Designing a minibinder against a GyrI-like domain-containing protein from Paraburkholderia dinghuensis

Target: MRGRMAHRGRSGAGGGSAVCRHDSAKKRHRHVRRRTVRVGAIVNRSIPAIRPADCHGDTIMKRSDVKLVNLEPMNLLAVGHVGPYTKIGDAFDTLAQWLGARRVQTSGAKLVGIFYDDPNQVEASKLRASAAIHLPEAPDVTATSPVERIQLRGGAHAMLLHEGPYDDLNAAWTWFYADWLPNSGRQADFAAPSFELYLNTPEEVAPDALRTELYLPLV

Starting binder: RRRRIIIIEIEGGRIIAVVILERRNKAVIILIIEDRNGGYSVVVLIIDFDDDDDDDDDDYDQDIFDFDDEEEAREFFQFQLDIWKLFFPRRRQ

Backbone model:
């Protein structure tokens, strides 16, 4: 199948705002106000063969040990997201664009997903989240809309290490709140958000080997 | 189906580098265009494949960065690639 990509009137002109600063002293008025960039190339990518399922898809979820931890506060750069949590990738894309335009170094960084609302209590279109990055060395950059500096509080948390595809994270969170927490003798701190810390990426490993730390703040 | 054909048309110049990072419903494309006037552009395209039934109007966003020097453009291209490899979006249900 061959398609032709068309630009929506969303952002084409000039790219990220940091590009203008790149053209500072020497490249003064090179800011291009194009509403679309269309680039022609045919790209074929080999995708690994689909393995047939050996048995029915009734996979028993293996319980991971929950650990009680005392965290240092975490300072983050973040983009807010309102809508279905499955769409948080859009906010992560915005964050990546912002960092790239400003040449922010990301060596050693970890991505963080922060979730403020219970999807069982709030309509999907109104759910609030943040797509965030933790940088080991605080960057000397001014956060500008849509990027903001936020802090996750330190102190008592429960941590569940999840190994597996992101598609299984909802089930892990359901177990964490509905099974582990009521039987833990602890109380959730609902004044602080729960969050996910992504330890590796789909570029690095197969989905079965993805590692995600789930953090539940405790009173 | 896991294969996609992405057709990118440019207005003038030629592509001298391209990388495509794909996920199920999105692609990030980073490329260098050598302009006909001897300049260079690094382009970052973010393509959303949530097209209902018309492949003429894919939803996308773009950033364009201009350079006079190919080495500078290639350095920035690599910088963009390093960032976007970190930022693989979560897969949609």
């Amino acid at each position: 199948m061959r398609g032709r990509m068309a630009h929506r009137g969303r952002s084409g002109a000039g790219g990220g705002s940091a590009v203008c600063r790149h053209d500072s002293a020497k490249k003064r008025h090179r800011h291009v106000r194009r509403r679309t960039v269309r680039v022609g190339a045919i790209v074929n990518r080999s995708i690994p063969a689909i393995r047939p399922a050996d048995c029915h898809g009734d996979t028993i979820m293996k319980r991971s040990d929950v650990k009680l931890v005392n965290l240092e506060p975490m300072n983050l750069l973040a983009v807010g997201h309102v809508g279905p949590y499955t769409k948080i990738g859009d906010a992560f894309d915005t964050l990546a664009q912002w960092l790239g335009a400003r040449r922010v170094q990301t060596s050693g960084a970890k991505l963080v997903g922060i979730f403020y609302d219970d999807p069982n209590q709030v309509e999907a279109s109104k759910l609030r989240a943040s797509a965030a990055i933790h940088l080991p060395e605080a960057p000397d950059v001014t956060a500008t809309s849509p990027v903001e500096r936020i802090q996750l509080r330190g102190g008592a948390h429960a941590m569940l290490l999840h190994e597996g595809p992101y598609d299984d994270l909802n089930a892990a969170w359901t177990w964490f709140y509905a099974d582990w927490l009521p039987n833990s003798g602890r109380q959730a701190d609902f004044a602080a958000p729960s969050f996910e810390l992504y330890l590796n990426t789909p570029e690095e490993v197969a989905p079965d080997a993805l590692r995600t730390e789930l953090y539940l703040p405790l009173v | 189906r896991r294969r996609r054909i992405i057709i990118i048309e440019i207005e003038g110049g030629r592509i001298i580098a391209v990388v495509i990072l794909e996920r199920r419903n999105k692609a990030v494309i980073i490329l260098i265009i050598e302009d006909r006037n001897g300049g260079y552009s690094v382009v970052v395209l973010i393509i959303d494949f949530d097209d209902d039934d018309d492949d003429d109007d894919d939803d996308y966003d773009q950033d364009i960065f201009d350079f006079d020097d190919e080495e500078e453009a290639r350095e920035f291209f690599q910088f963009q690639l390093d960032i976007w490899k970190l930022f693989f979006p979560r897969r949609r249900q």

The site centres on a target helix carrying F92, L95, A96 and L99, with acidic D90 and D93 alongside and hydrophobic L111 and I133 on nearby strands. The 93-residue binder, initially the working design, lays its own helix across this surface. All structures and effects on binding here are computed, not measured.

1. What follows from E9V in the binder's first strand and Q80N in its helix? Predicted affinity decreases, so neither edit stays. V9 only grazes target R38, while the shorter N80 still touches target G100 but loses the hydrogen bond to its backbone. Binder K26 also loses its salt bridge to target D90, so the cost may be spread out.

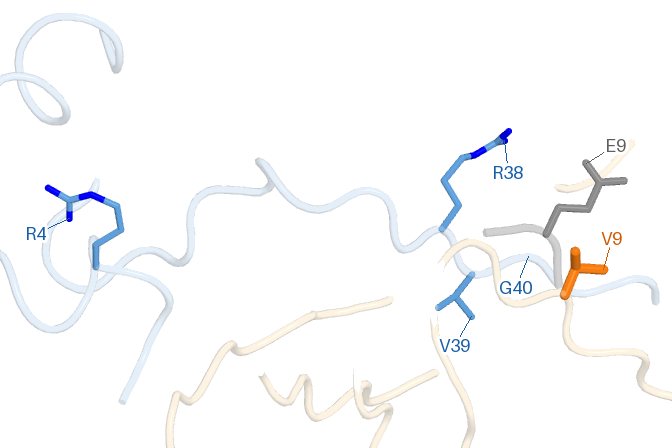
E9V near target R38, V39 and G40, with the old side chain gray, the new one orange and target residues blue. Each close-up shows one of several predicted models, with close polar atoms joined by dashes; the text counts only contacts that most of the models share.

2. How does the binder respond to the strand edits I8A and L45F? Predicted affinity holds about level. Neither position had a steady contact; now A8 pairs its backbone with target R38, and F45 rests on target V37. These additions bring no clear benefit, and the working design stands.

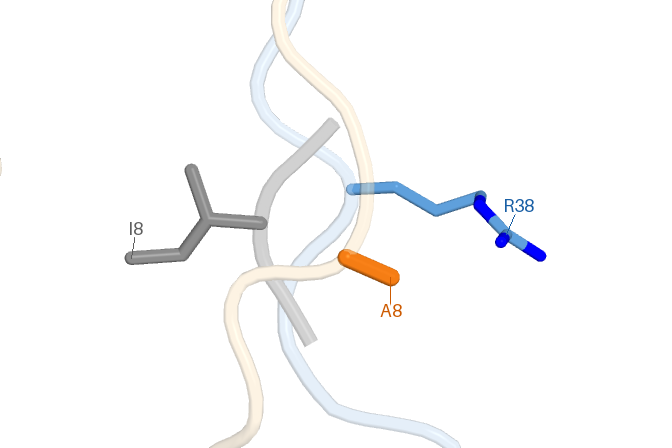
I8A beside target R38, with the old binder laid onto the new pose.

3. What about D50P in a loop and D63A in a strand? There is little change in predicted affinity, and both are dropped. Proline gives up a salt bridge to target K87, and alanine a faint contact with target Q97. New strand contacts with target V37, V39 and G40 may compensate.

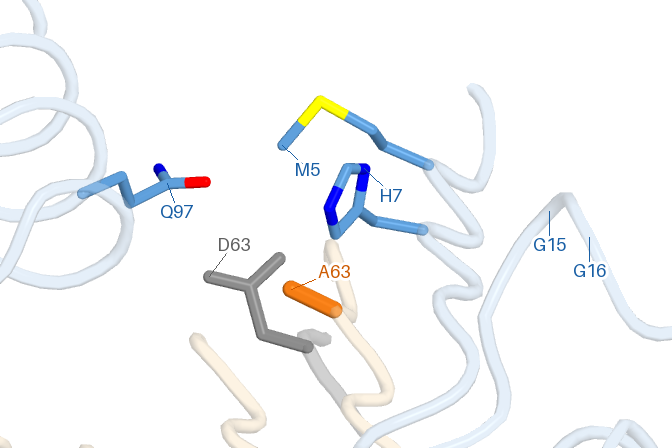
D63A with target Q97 and nearby residues.

4. How do the helix edits F76Y and F87L fare? Predicted affinity increases, and both enter the working design. Y76 keeps its contact with target R103 and adds a hydrogen bond to the target's G100 backbone, as binder Q80 loses its own. L87 no longer reaches target I133 but still nestles against F92, L95, A96, L99 and L111. Either the added hydroxyl or leucine's fit in this hydrophobic patch could explain the gain.

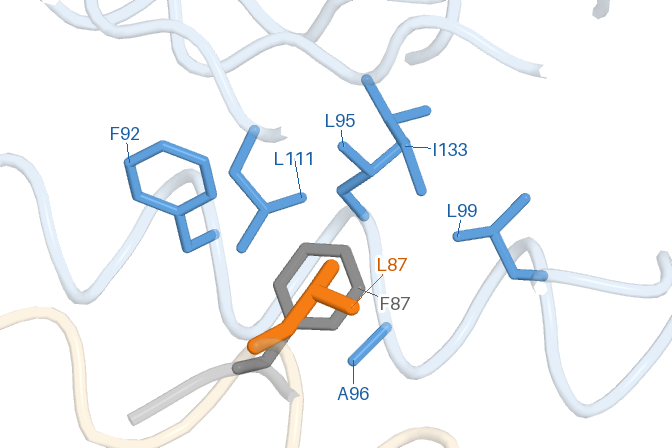
F87L among target F92, L95, A96, L99, L111 and I133.

5. What happens with I46E in a strand and I83R in the helix? Predicted affinity decreases sharply, and both are discarded. I46 lay against target Q97, and I83 against target A96 and L99. The candidate cannot be placed reliably, so its contacts are unknown, but burying charges where isoleucines sat is a plausible cause.

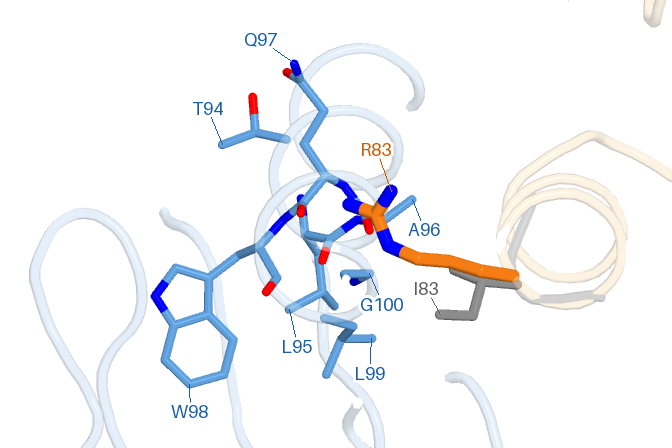
I83R near target A96 and L99, with the candidate laid onto the earlier design's pose.

6. Where do R23D, E34D, R90K and Q93D lead? Predicted affinity is essentially unchanged, and none is kept. On the strands, binder D23 gives up salt bridges to target D90 and D93, while position 34 stays out of contact. In the binder's tail, K90 meets target F92, and the new aspartate keeps target T86 but loses D167. The lost bridges appear dispensable.

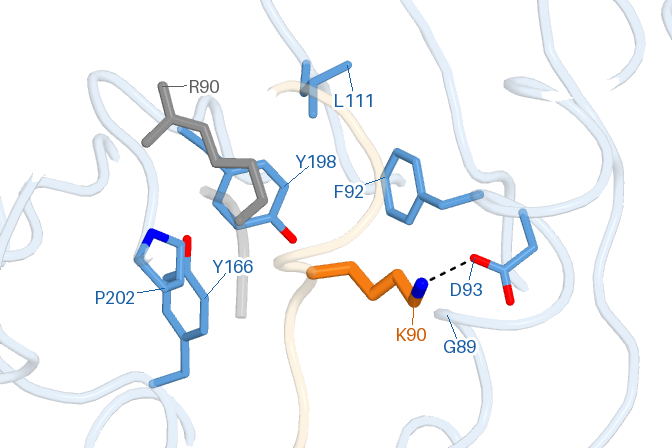
R90K near target F92, Y166 and P202.

7. What comes of R1W and Q93I, at the binder's two ends? They leave predicted affinity about where it was and are set aside. Tryptophan, like arginine, only brushes the target around S46, and isoleucine loosens glutamine's contacts with target T86 and D167. Neither hydrophobic side chain seems to find a pocket.

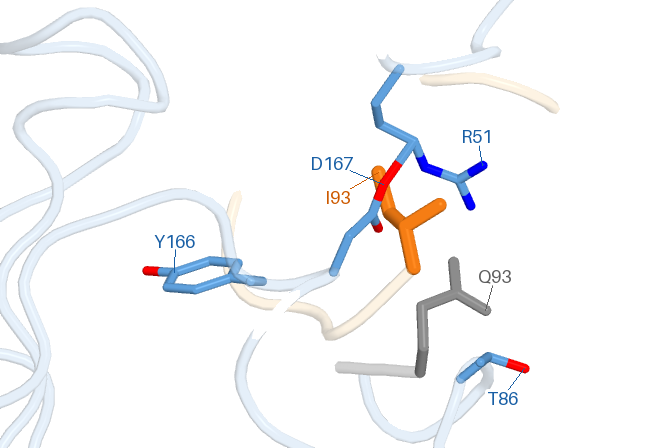
Q93I near target T86, Y166 and D167.

8. What is the effect of the tail edits R90P and R92E? Predicted affinity hardly moves, so the working design stays. P90 settles against target F92 and Y198, where arginine made only glancing contacts nearby. E92 forfeits a salt bridge to target E196 and a hydrogen bond to N170. Better nonpolar packing may offset the polar losses.

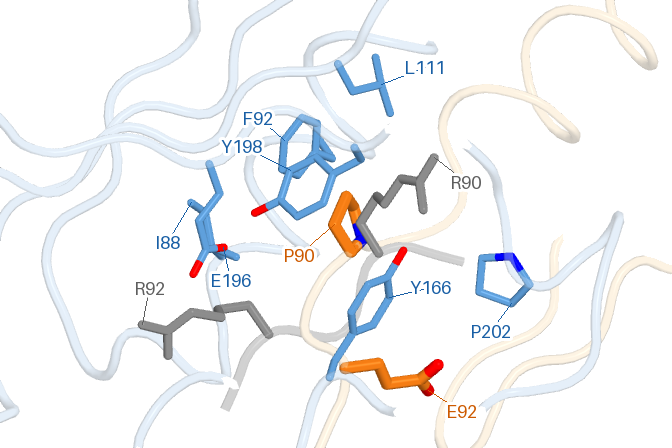
R90P and R92E near target F92, Y166, E196 and Y198.

9. How does the binder take I7Q in its first strand and L86E in its helix? A large decrease in predicted affinity rules out the pair. Q7 touches target I42 just as isoleucine did, but E86 scarcely reaches target L111, on which leucine rested. Binder R23 also loses its bridges to target D90 and D93. A carboxylate beside a hydrophobic surface is the likelier problem.

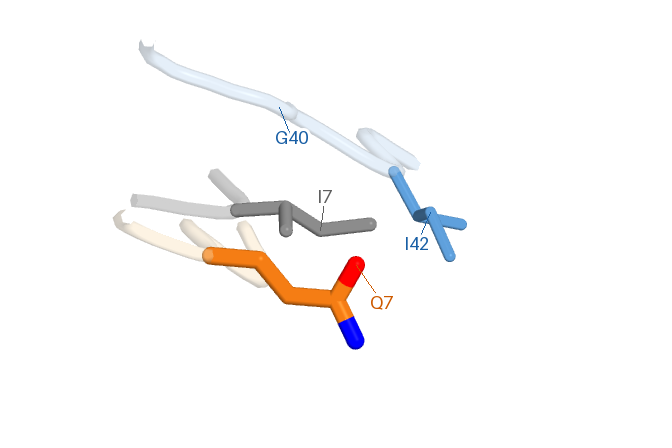
I7Q beside target G40 and I42.

10. What do R1H at the N-terminus and L87Y in the helix do? Predicted affinity decreases steeply, and neither is retained. H1 picks up target A49, but Y87 leaves the whole patch around target F92, L95 and L99 and lies against D93. Since phenylalanine occupied that patch, tyrosine's hydroxyl is probably what it cannot accommodate.

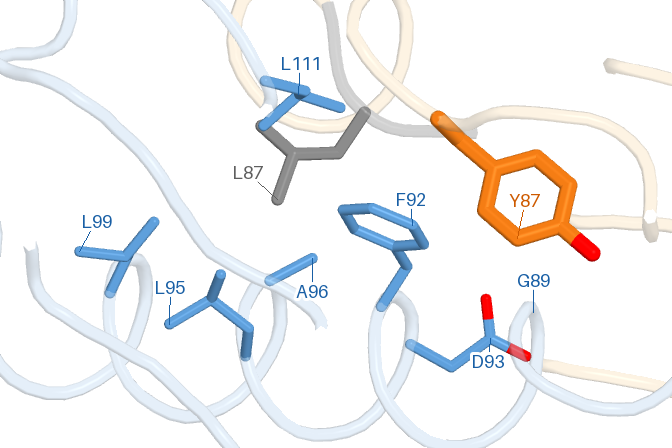
L87Y with target F92, D93, L95, A96, L99 and L111.

11. How does the combination K26R, L45I, Y76F and P89N perform? Here predicted affinity decreases, and the working design remains. On the strands, R26 preserves the bridges to target D90 and D93, and I45 contacts target V39. F76 loses the hydrogen bond to target G100, although binder Q80 regains one, and N89 loosens the tail's contact with target P202. The result fits a useful Y76 hydroxyl without isolating it.

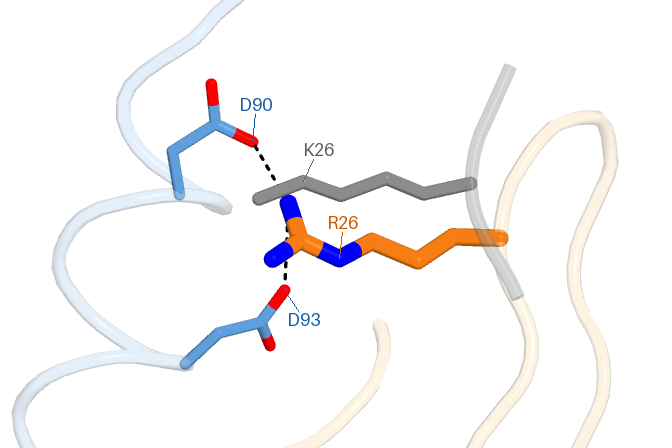
K26R beside target D90 and D93.

12. What results from I83V in the helix with the loop edits R3Q, D56P and P89G? Predicted affinity increases, and all are carried forward. V83 keeps target A96 but loses L99, Q3 withdraws from target R45 and S46, G89 eases off target P202, and position 56 still has no steady contact. These losses do not explain the gain. Smaller residues may let the binder resettle, as its L86 now reaches target T106 and its R90 target Y198.

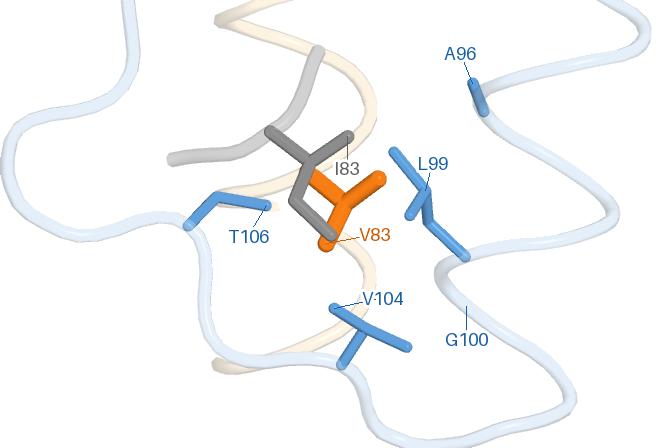
I83V near target A96, L99 and T106.

13. And what of the loop edits E11D and R91Y? They bring an increase in predicted affinity and join the working design. D11 keeps hydrogen bonding to target T36 and adds a salt bridge to R35. Y91 abandons arginine's site around target Y166 and E196 to lie on target G89 and hydrogen bond with D93. Both suit their new polar partners, so either may contribute.

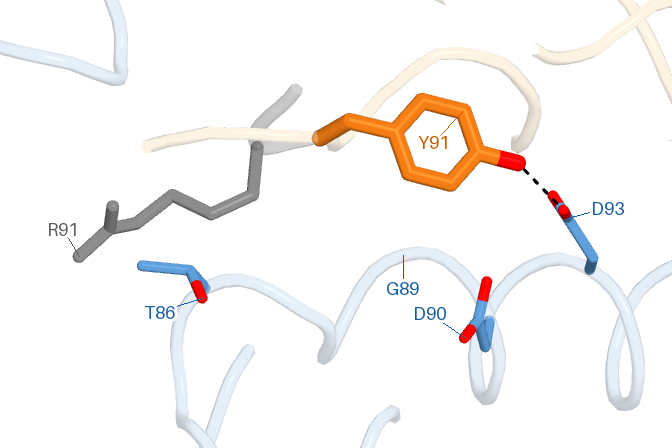
R91Y near target G89, D90 and D93, with the old binder laid onto the new pose.

14. What follows from P56A in a loop and L86H in the helix? Predicted affinity decreases greatly, and both are rejected. Position 56 remains clear of the target. H86 hydrogen bonds to target T106 and the S107 backbone but loses L111. As with glutamate in candidate 9, a polar side chain seems a poor substitute for leucine's hydrophobic contact.

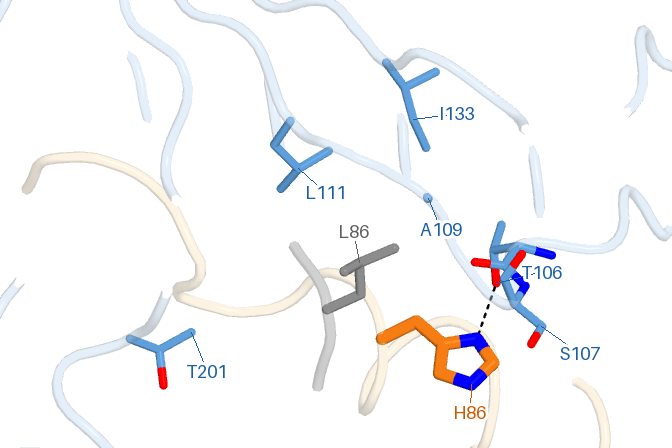
L86H near target T106, S107 and L111.

15. How do D57F in a loop and D63Q in a strand turn out? Predicted affinity stays much the same, and neither is adopted. F57 gains contact with target V39, G40 and A41, while Q63 hydrogen bonds to the backbone of target Q97. Binder Y60 meanwhile loses target R38 and V39, so one aromatic contact may simply replace another.

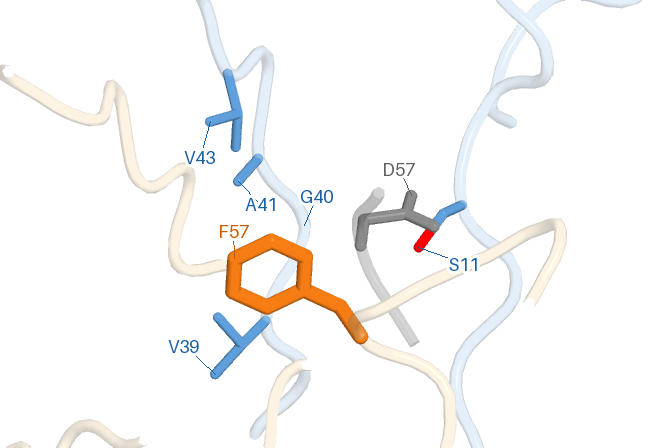
D57F beside target V39, G40 and A41.

16. What happens when I7Q is paired with the loop edit D57L? No clear change in predicted affinity results, and the working design stands. L57 finds target V39, and Q7 retains the backbone hydrogen bond to target G40, which needs no particular side chain. This tolerance points further to L86E as the trouble in candidate 9.

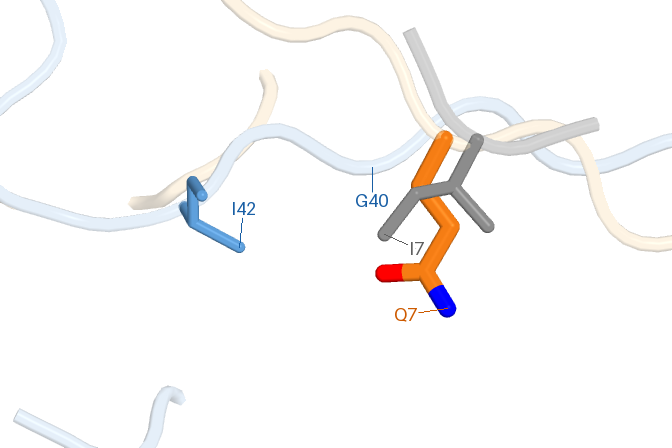
I7Q with target G40 and I42.

17. What do the loop edits D11E and R24G produce? Predicted affinity is about the same, and neither is kept. E11 still hydrogen bonds to target T36 but loses the bridge to R35, and G24 gives up a bridge to target D167. Neither bridge looks essential, which hints that R91Y mattered more in candidate 13.

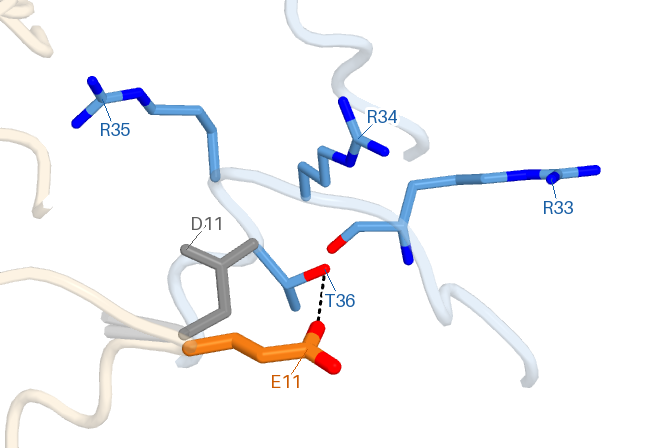
D11E near target R33, R34, R35 and T36.

The best design is candidate 13, carrying R3Q, E11D, D56P, F76Y, I83V, F87L, P89G and R91Y. Its interface is modelled with confidence, and its predicted affinity is far above the starting binder's.

Final binder: RRQRIIIIEIDGGRIIAVVILERRNKAVIILIIEDRNGGYSVVVLIIDFDDDDDDPDDDYDQDIFDFDDEEEAREYFQFQLDVWKLLFGRYRQ

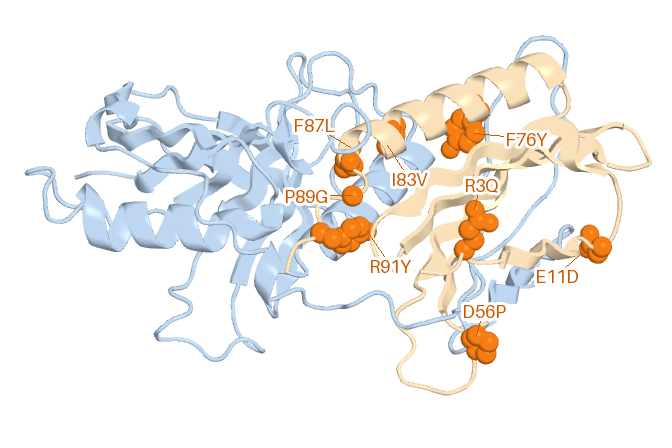
The final complex, with the target pale blue, the binder pale orange and side chains that differ from the start as orange spheres.

Against this target, the predictions favor a hydrophobic helix face: leucine at binder position 87 for target F92, L95, A96, L99 and L111, leucine at 86 for L111, and a compact nonpolar residue at 83 for A96. Binder F79 and W84 flank this core throughout the working designs, though neither is varied.

Around it, they favor tyrosines at binder positions 76 and 91, hydrogen bonding to target G100 and D93, although neither is tested alone. Backbone pairing of the binder's first strand and following loop with target T36, R38 and G40 extends the interface. Outlying salt bridges and added hydrophobic contacts at the edges appear to matter little. Above all, the predictions favor keeping charged or polar side chains out of binder positions 83, 86 and 87, since every candidate placing one there has much lower predicted affinity.